User: My target is the phytocyanin domain of early nodulin-like protein 7 from Arabidopsis thaliana. Where does my antibody Fv sit on it?

Target: RDFKVGDEFGWRVPLQNDSAVYSHWASSNRFHIGDSLSFVYDKDSVMEVDKWGFYHCNGSDPITAFDNGNSTFDLDRPGLFYFISGSNQHCTSGQRLIVEVMH

Starting Fv: VH: QVQLVQSGAEVKKPGASVKVSCKAFGYTSTRDDIHWVRQAPGQGLEWVGWIDLKDGDTRYAQKFQGRVTMTRDTSISTAYMELSRLRSDDTAVYYCARHEELNPNLAFEYWGQGTMVTVSS VL: DIQMTQSPSSVSASVGDRVTIACQASQSIFNSLNWYQQRPGKAPQLLIYKASSLQSGVPSRFSGSGSGTDFTLTINSLQPEDFATYYCQQFYGNGITFGGGTKLEIK

In silico complex, binder last:
């Protein structure tokens, strides 16, 4: 199954009164191996990073990175996947996502 | 709810090692990241490092690299910090602190009571 | 790596006063800053996370502000229980560092 990250909100800087929008989105869905995530955005980017990169908003050595406006990541293993905006300001403002993929 | 209980005070001589334990209660400890922070008498807080309780991955502050080892035993929800080649300036209270891995803010909501380690000849 | 400088190192104030404590980062850390209160003989307690978000159970007289390199913790209407040392902590970039602390003494 393909999930659009953030649903109709998409991938952008969270609203000031909803900085946890991506955590809420992730918790309301269940992810399995073989699913995919689609990030839809304008004038931004998305990076898959490791756990340390996620907490520090550090996209200097991403696992995978896109800036093409519509990016898809395959969930090909169980466990945690970490995503950030490549913009430090956007990431620190809450534009980042953890998903847990079930076995 | 969440409670971190540390091992008791230790007195050591220079050159020895110390191993401090931190046991978690009241939550699934396998999702916790445990950080270690020390405080010399009358001084500020200093981050030592952290361990991911799920897989045992660690990161250490550069100052402690090569002297500190952090481990865990998930069967008893316990994290350990071992500091070797002790010096008198390692005298400090050593705290463990919890960070939930799903929380993007590296903020420590829960702290152990601290373990005093005294290094003297 | 990122150094955190707190000022002042100590401050004396009366109950009811407004107190501000400053924290300066050696480079931009955006909003990746937390504040802690440590009462004598106790472990630190989280007050503010992400520069300005009040931790659950913390009195509303505490507030945080700032971004980039300059941050402040403000205590409005100081209470006797606010006697403590206050620390900022950054979590941007690589690693974690604390400020040197500010000791608040109540007159």

Reply: The site spans the target's Lys51, Trp52, Tyr55 and His56, a helical patch at Asn88, Gln89 and Thr92, and strands bearing Leu80, Arg96, Ile98 and Glu100. Structures and outcomes are computed, not measured, with each substitution's effect inferred from how a structure prediction model rates the interface.

Numbering is sequential along each chain. Antibody residues are marked VH or VL, and unmarked residues are the target's.

User: What does VL Tyr92Phe do in the first round?

Reply: The tyrosine, in CDR-L3, hydrogen bonds to Asn88 and rests against it and Thr92. With phenylalanine, the design is more likely to bind, by the model, and becomes the current lead. The ring keeps its packing without the hydrogen bond, while VH Leu106 reaches His56 and the VL Gly93 backbone bonds to Asn58. Shedding the hydroxyl may let the loop settle better.

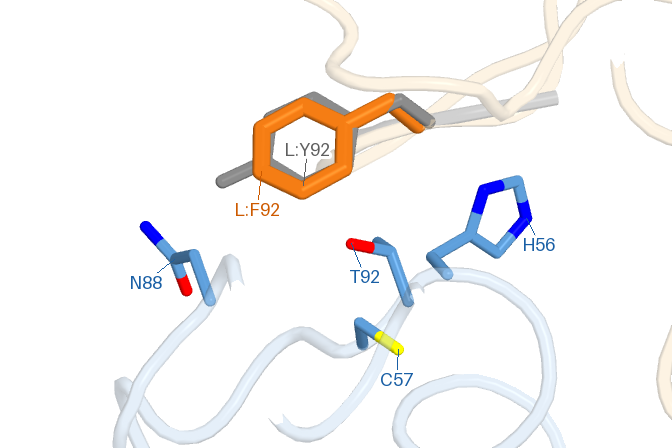
VL Tyr92Phe beside His56, Asn88 and Thr92, with the old side chain gray, the new one orange and target residues blue. Each close-up shows one of several predicted models, with close polar atoms joined by dashes; a bond that most other predictions lack is treated as absent in the text.

User: What about VH Leu102Phe with VH Asn105Asp?

Reply: In CDR-H3, the leucine lies against Ile98 and the asparagine grazes Arg96. The model finds binding about as likely as before, so neither is kept. Phenylalanine covers Leu80 and Ile98, and aspartate forms a salt bridge with Arg96. However, VH Pro104 loses its hold on that arginine, which may cancel the gains.

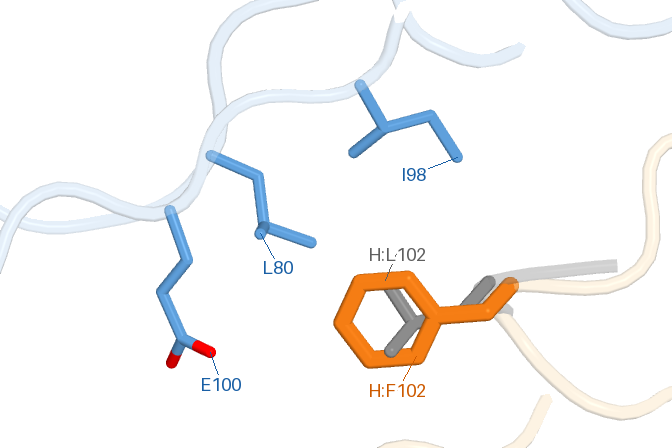
VH Leu102Phe with the target's Leu80, Ile98 and Glu100.

User: And VH His99Ile, VH Glu101Tyr, VH Asn103Val and VL Phe30Gln together?

Reply: The histidine leans on Tyr55, which the asparagine only brushes. The glutamate pairs with Lys51, touches Leu80 and bonds to Tyr55 through its backbone. The phenylalanine, in CDR-L1, covers Asn88, Gln89 and Thr92.

This variant is far less likely to bind, by the model. The pose shifts, with the new tyrosine on Tyr55 and the glutamine bonded to the Asn88 backbone. Salt bridges to Lys51 and Glu100 disappear, a plausible cost, though no single substitution can be blamed.

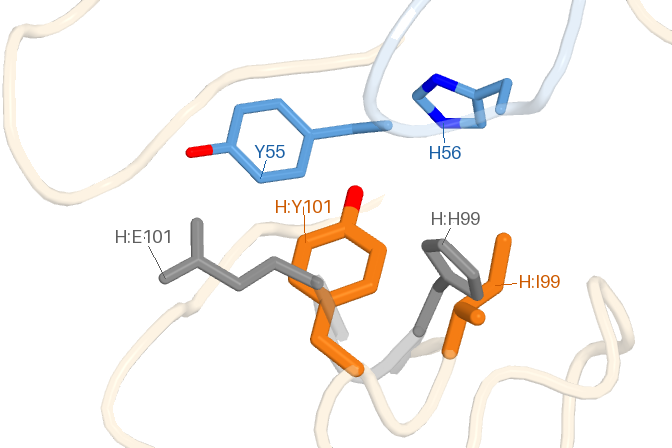
VH Glu101Tyr and VH His99Ile near Tyr55 and His56, with the old binder laid onto the new pose.

User: How do VH His99Tyr, VL Asn31Gln, VL Lys50Gln and VL Asn94Gln fare?

Reply: VH His99 contacts Tyr55, VL Asn31 bonds to the Thr92 backbone, VL Lys50 skims Ser19 and Thr92, and VL Asn94 bonds to Trp52. Binding becomes far less likely in the model. In a shifted pose, VH Tyr99 bonds to His56 and VL Gln50 to Thr92, but both asparagines' hydrogen bonds vanish, as do salt bridges to Lys51 and Glu100. The bulkier replacements may not fit the original arrangement.

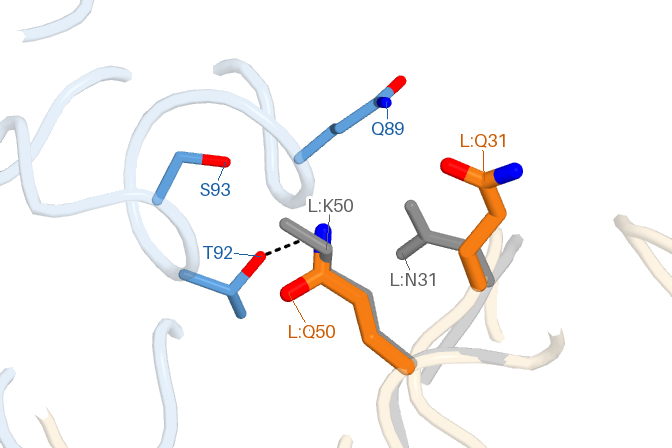
VL Lys50Gln and VL Asn31Gln near Gln89, Thr92 and Ser93, with the old binder overlaid on the new pose.

User: What happens with VH His99Val, VH Leu102Trp, VH Asn105Trp and VL Phe30Gln?

Reply: The outgoing VH residues meet Tyr55, Ile98 and, faintly, Arg96, while VL Phe30 covers the Asn88 patch. By the model, the result is far less likely to bind. It has no reliable placement, so contacts cannot explain the drop.

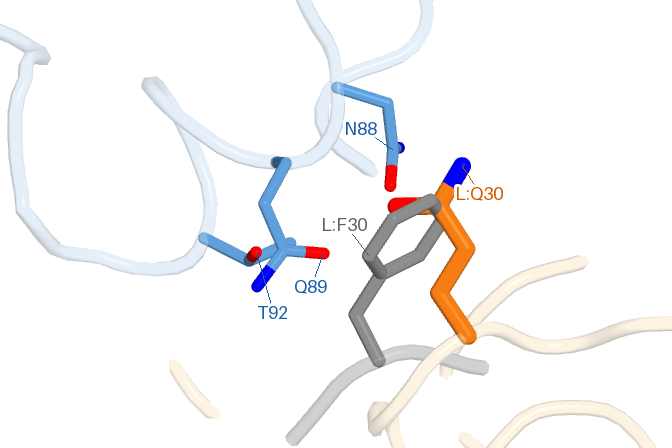
VL Phe30Gln with the target's Asn88, Gln89 and Thr92.

User: And VL Phe30Tyr with VL Phe91Val?

Reply: The first ring lies across Asn88, Gln89 and Thr92, and VL Phe91 bonds to His56 through its backbone. The pair makes binding slightly more likely, by the model, and joins the current lead. Tyrosine covers the same patch, while valine only grazes Tyr55 and His56. The contacts offer no clear reason for the gain.

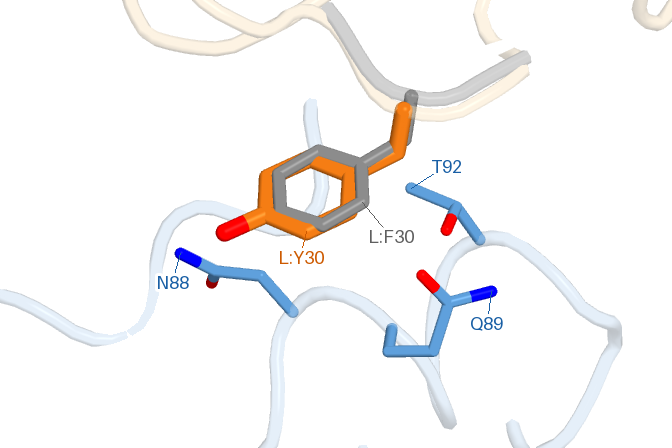
VL Phe30Tyr with the target's Asn88, Gln89 and Thr92.

User: Suppose VH Leu102Phe and VH Asn105Asp return, alongside VH Ala107Tyr and VL Ser53Thr?

Reply: Here the leucine touches Leu80 and the asparagine brushes Arg96, while the alanine and serine make no lasting contact. The model rates this design slightly more likely to bind, making it the current lead. Phenylalanine spreads over Leu80, Ile98 and Glu100, and aspartate pairs with Arg96, though VH Arg59 loses its salt bridge to Asp50. The other two positions stay off the target.

Broader packing and complementary charge may help. Yet the pair alone makes no difference in round two, so its companions or the changed background may matter.

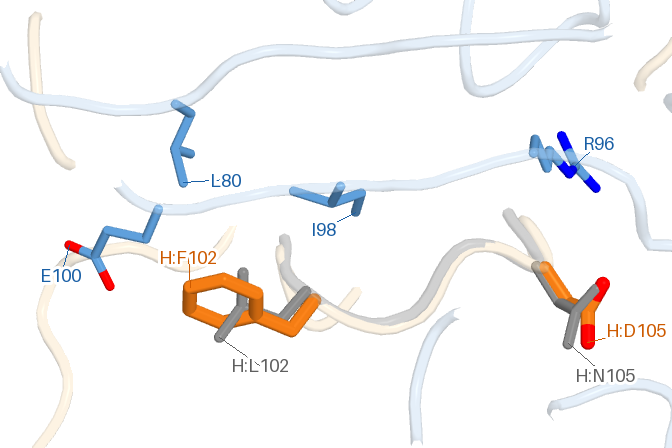
VH Leu102Phe and VH Asn105Asp with Leu80, Arg96, Ile98 and Glu100.

User: What comes of VH Tyr107Phe and VL Asn31Tyr?

Reply: VH Tyr107 has no stable contact, and VL Asn31 sits against Thr92, bonding to its backbone. The modelled chance of binding hardly moves, and the current lead stands. The new tyrosine bonds to Gln89 and still engages Thr92, but VH Pro104 loses its packing against Arg96, perhaps an even trade.

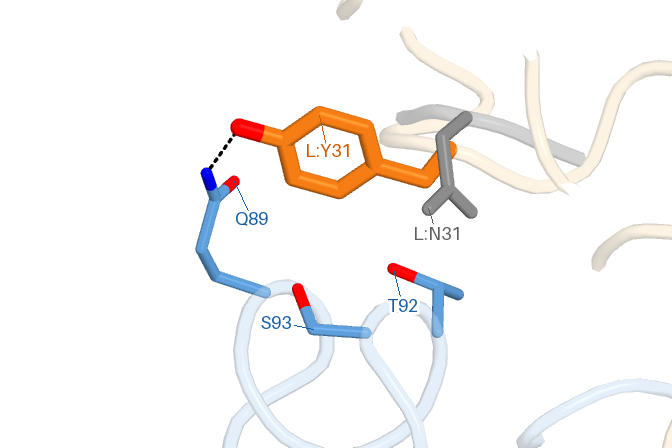
VL Asn31Tyr with the target's Gln89, Thr92 and Ser93.

User: How about VH Arg31Tyr, VH Asp33Glu, VH Pro104Asp and VL Asn31Trp?

Reply: In CDR-H1, the arginine pairs with Glu100 and the aspartate with Lys51. The proline rests on Phe54 and Arg96, and the asparagine on Thr92. This combination is far less likely to bind, by the model, and yields no dependable pose. Disturbing both salt bridges could contribute, but there are no contacts to check that against.

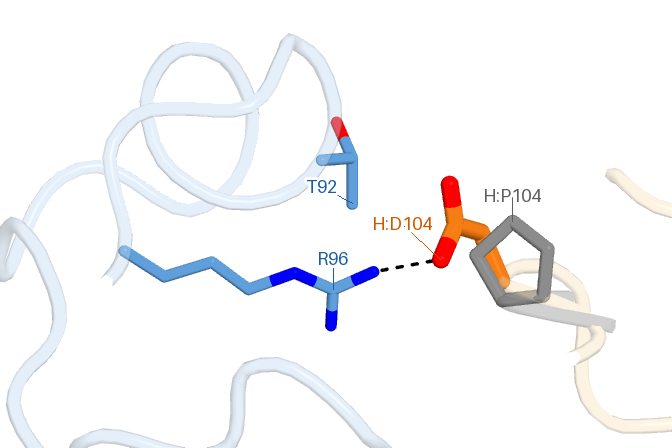
VH Pro104Asp near Thr92 and Arg96, with the old binder laid onto the new pose.

User: What do VH Lys54Arg and VL Ser32Ala change?

Reply: The lysine, in CDR-H2, sits near the similarly charged Lys51, and the serine just reaches Thr92. The model sees binding as about equally likely, so both are left behind. Arginine grazes Leu80 and Tyr82, and alanine has no steady partner. VH Arg59 regains Asp50 while CDR-H3 loses some packing, possibly balancing out.

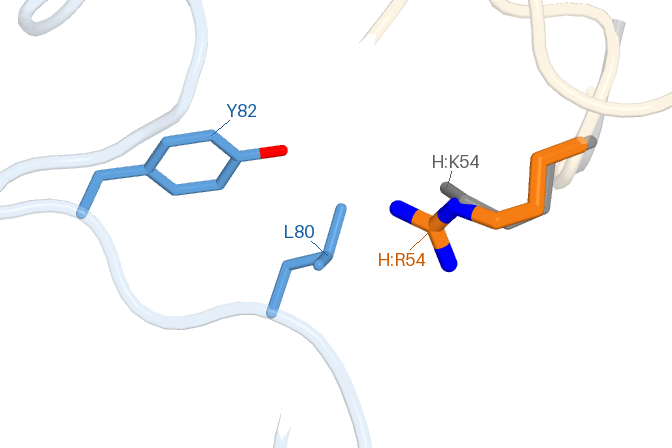
VH Lys54Arg with the target's Leu80 and Tyr82.

User: And VH Arg59Val alone?

Reply: In the current lead, this CDR-H2 arginine lies against Trp52. Replacing it leaves the design less likely to bind, by the model. Valine still touches Trp52, but VH Glu101 and VH Leu106 lose contacts with Tyr55. The long, charged arginine, which reaches Asp50 in several variants, may help position the antibody.

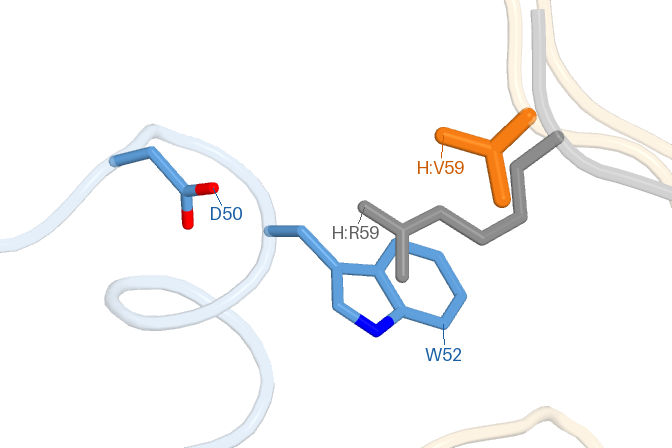
VH Arg59Val with the target's Asp50 and Trp52.

User: What does VL Tyr30Gly do?

Reply: The tyrosine spans Asn88, Gln89 and Thr92. Without it, the model judges binding far less likely. Glycine scarcely reaches Thr92, and neighbouring VL Asn31 loses its hydrogen bond there. Since phenylalanine also covers this patch, the broad aromatic ring is probably what counts.

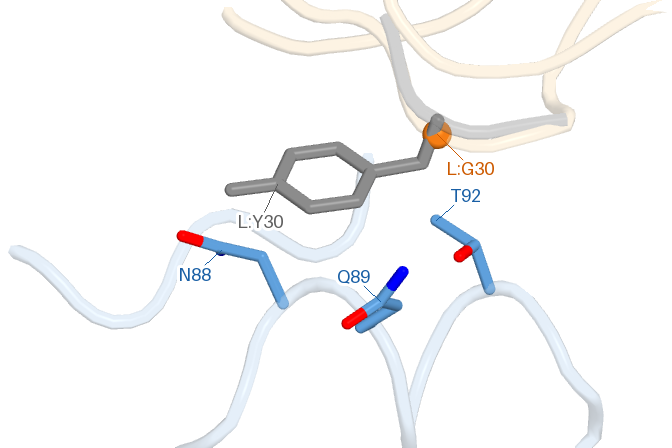
VL Tyr30Gly with the target's Asn88, Gln89 and Thr92.

User: And VH Pro104Ala?

Reply: The proline nestles against Phe54 and Arg96, with a backbone hydrogen bond to the latter. The variant is about as likely to bind, by the model, and is not carried forward. Alanine keeps all those contacts, suggesting the proline ring is dispensable.

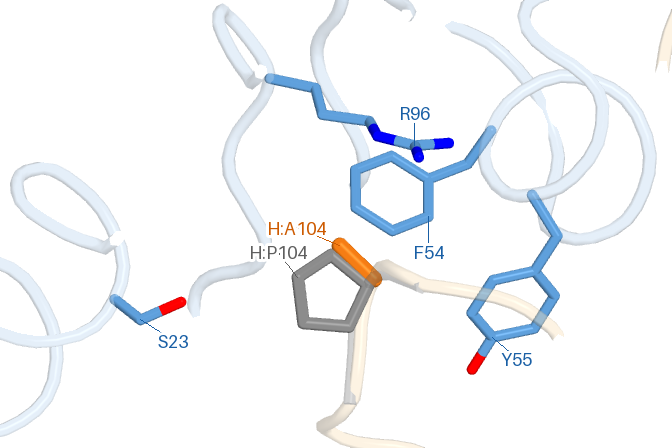
VH Pro104Ala with Ser23, Phe54, Tyr55 and Arg96.

User: What about VH Arg59Val, VH Glu100Phe, VH Glu101Leu and VL Val91Gln?

Reply: VH Arg59 touches Trp52, VH Glu100 brushes Tyr55, and VH Glu101 meets Leu80. The backbones of VH Glu101 and VL Val91 bond to Tyr55 and His56, respectively. Binding is less likely in the model, so the current lead stays.

Both backbone bonds survive and leucine adds Ile98, but phenylalanine finds no steady partner and VL Asn31 loses its bond to Thr92. VH Arg59Val is unfavorable alone and may account for the decline.

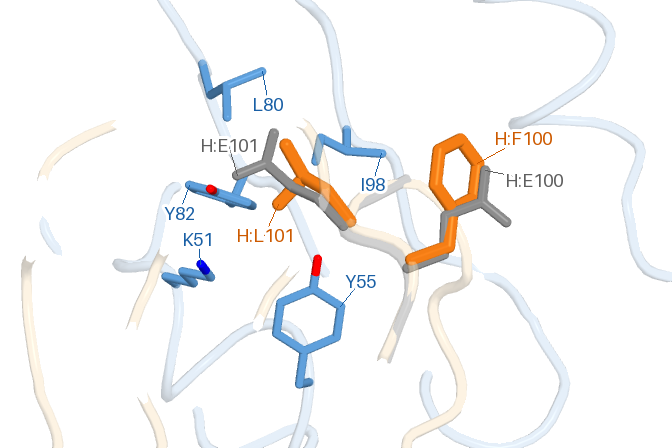
VH Glu101Leu and VH Glu100Phe with Lys51, Tyr55, Leu80 and Ile98.

User: Which design comes out best overall?

Reply: The lead from round seven, which is far more likely to bind than the start, by the model, and has a confidently predicted interface. It carries VH Leu102Phe, VH Asn105Asp, VH Ala107Tyr, VL Phe30Tyr, VL Ser53Thr, VL Phe91Val and VL Tyr92Phe.

Its sequence: VH: QVQLVQSGAEVKKPGASVKVSCKAFGYTSTRDDIHWVRQAPGQGLEWVGWIDLKDGDTRYAQKFQGRVTMTRDTSISTAYMELSRLRSDDTAVYYCARHEEFNPDLYFEYWGQGTMVTVSS VL: DIQMTQSPSSVSASVGDRVTIACQASQSIYNSLNWYQQRPGKAPQLLIYKASTLQSGVPSRFSGSGSGTDFTLTINSLQPEDFATYYCQQVFGNGITFGGGTKLEIK

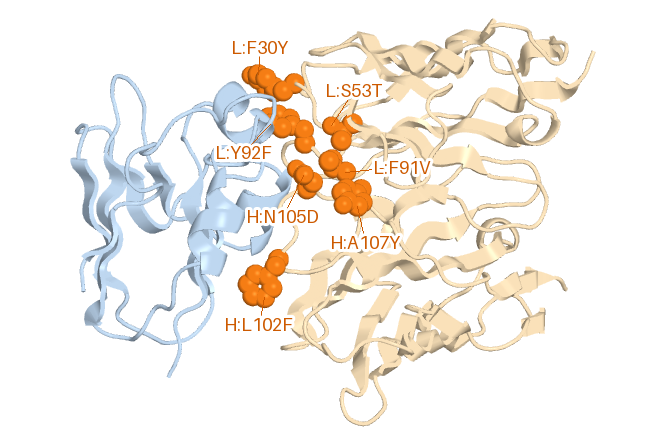
The whole final complex, with the target pale blue, the binder pale orange and side chains that differ from the start as orange spheres.

User: So what does this target want from a binder?

Reply: The predictions favor aromatic rings against Asn88 and Thr92, with tyrosine or phenylalanine at VL 30 and phenylalanine at VL 92, and they prefer arginine to valine at VH 59 beside Trp52. Single substitutions show that these positions matter.

Less directly, they favor complementary charges: VH Asp33 and VH Asp52 facing Lys51, VH Arg31 facing Glu100, and possibly VH Asp105 facing Arg96. The best design also keeps VH His99 on Tyr55, a hydrophobic VH 102 over Leu80 and Ile98, and CDR-L3 backbone bonds to His56. VH 104 tolerates alanine, and VL 31 appears to accept tyrosine.

The predictions argue against stripping the ring from VL 30 or replacing several established contacts at once. Every combination that replaces VH His99 or the CDR-H1 charges fares far worse, though the individual causes remain unresolved.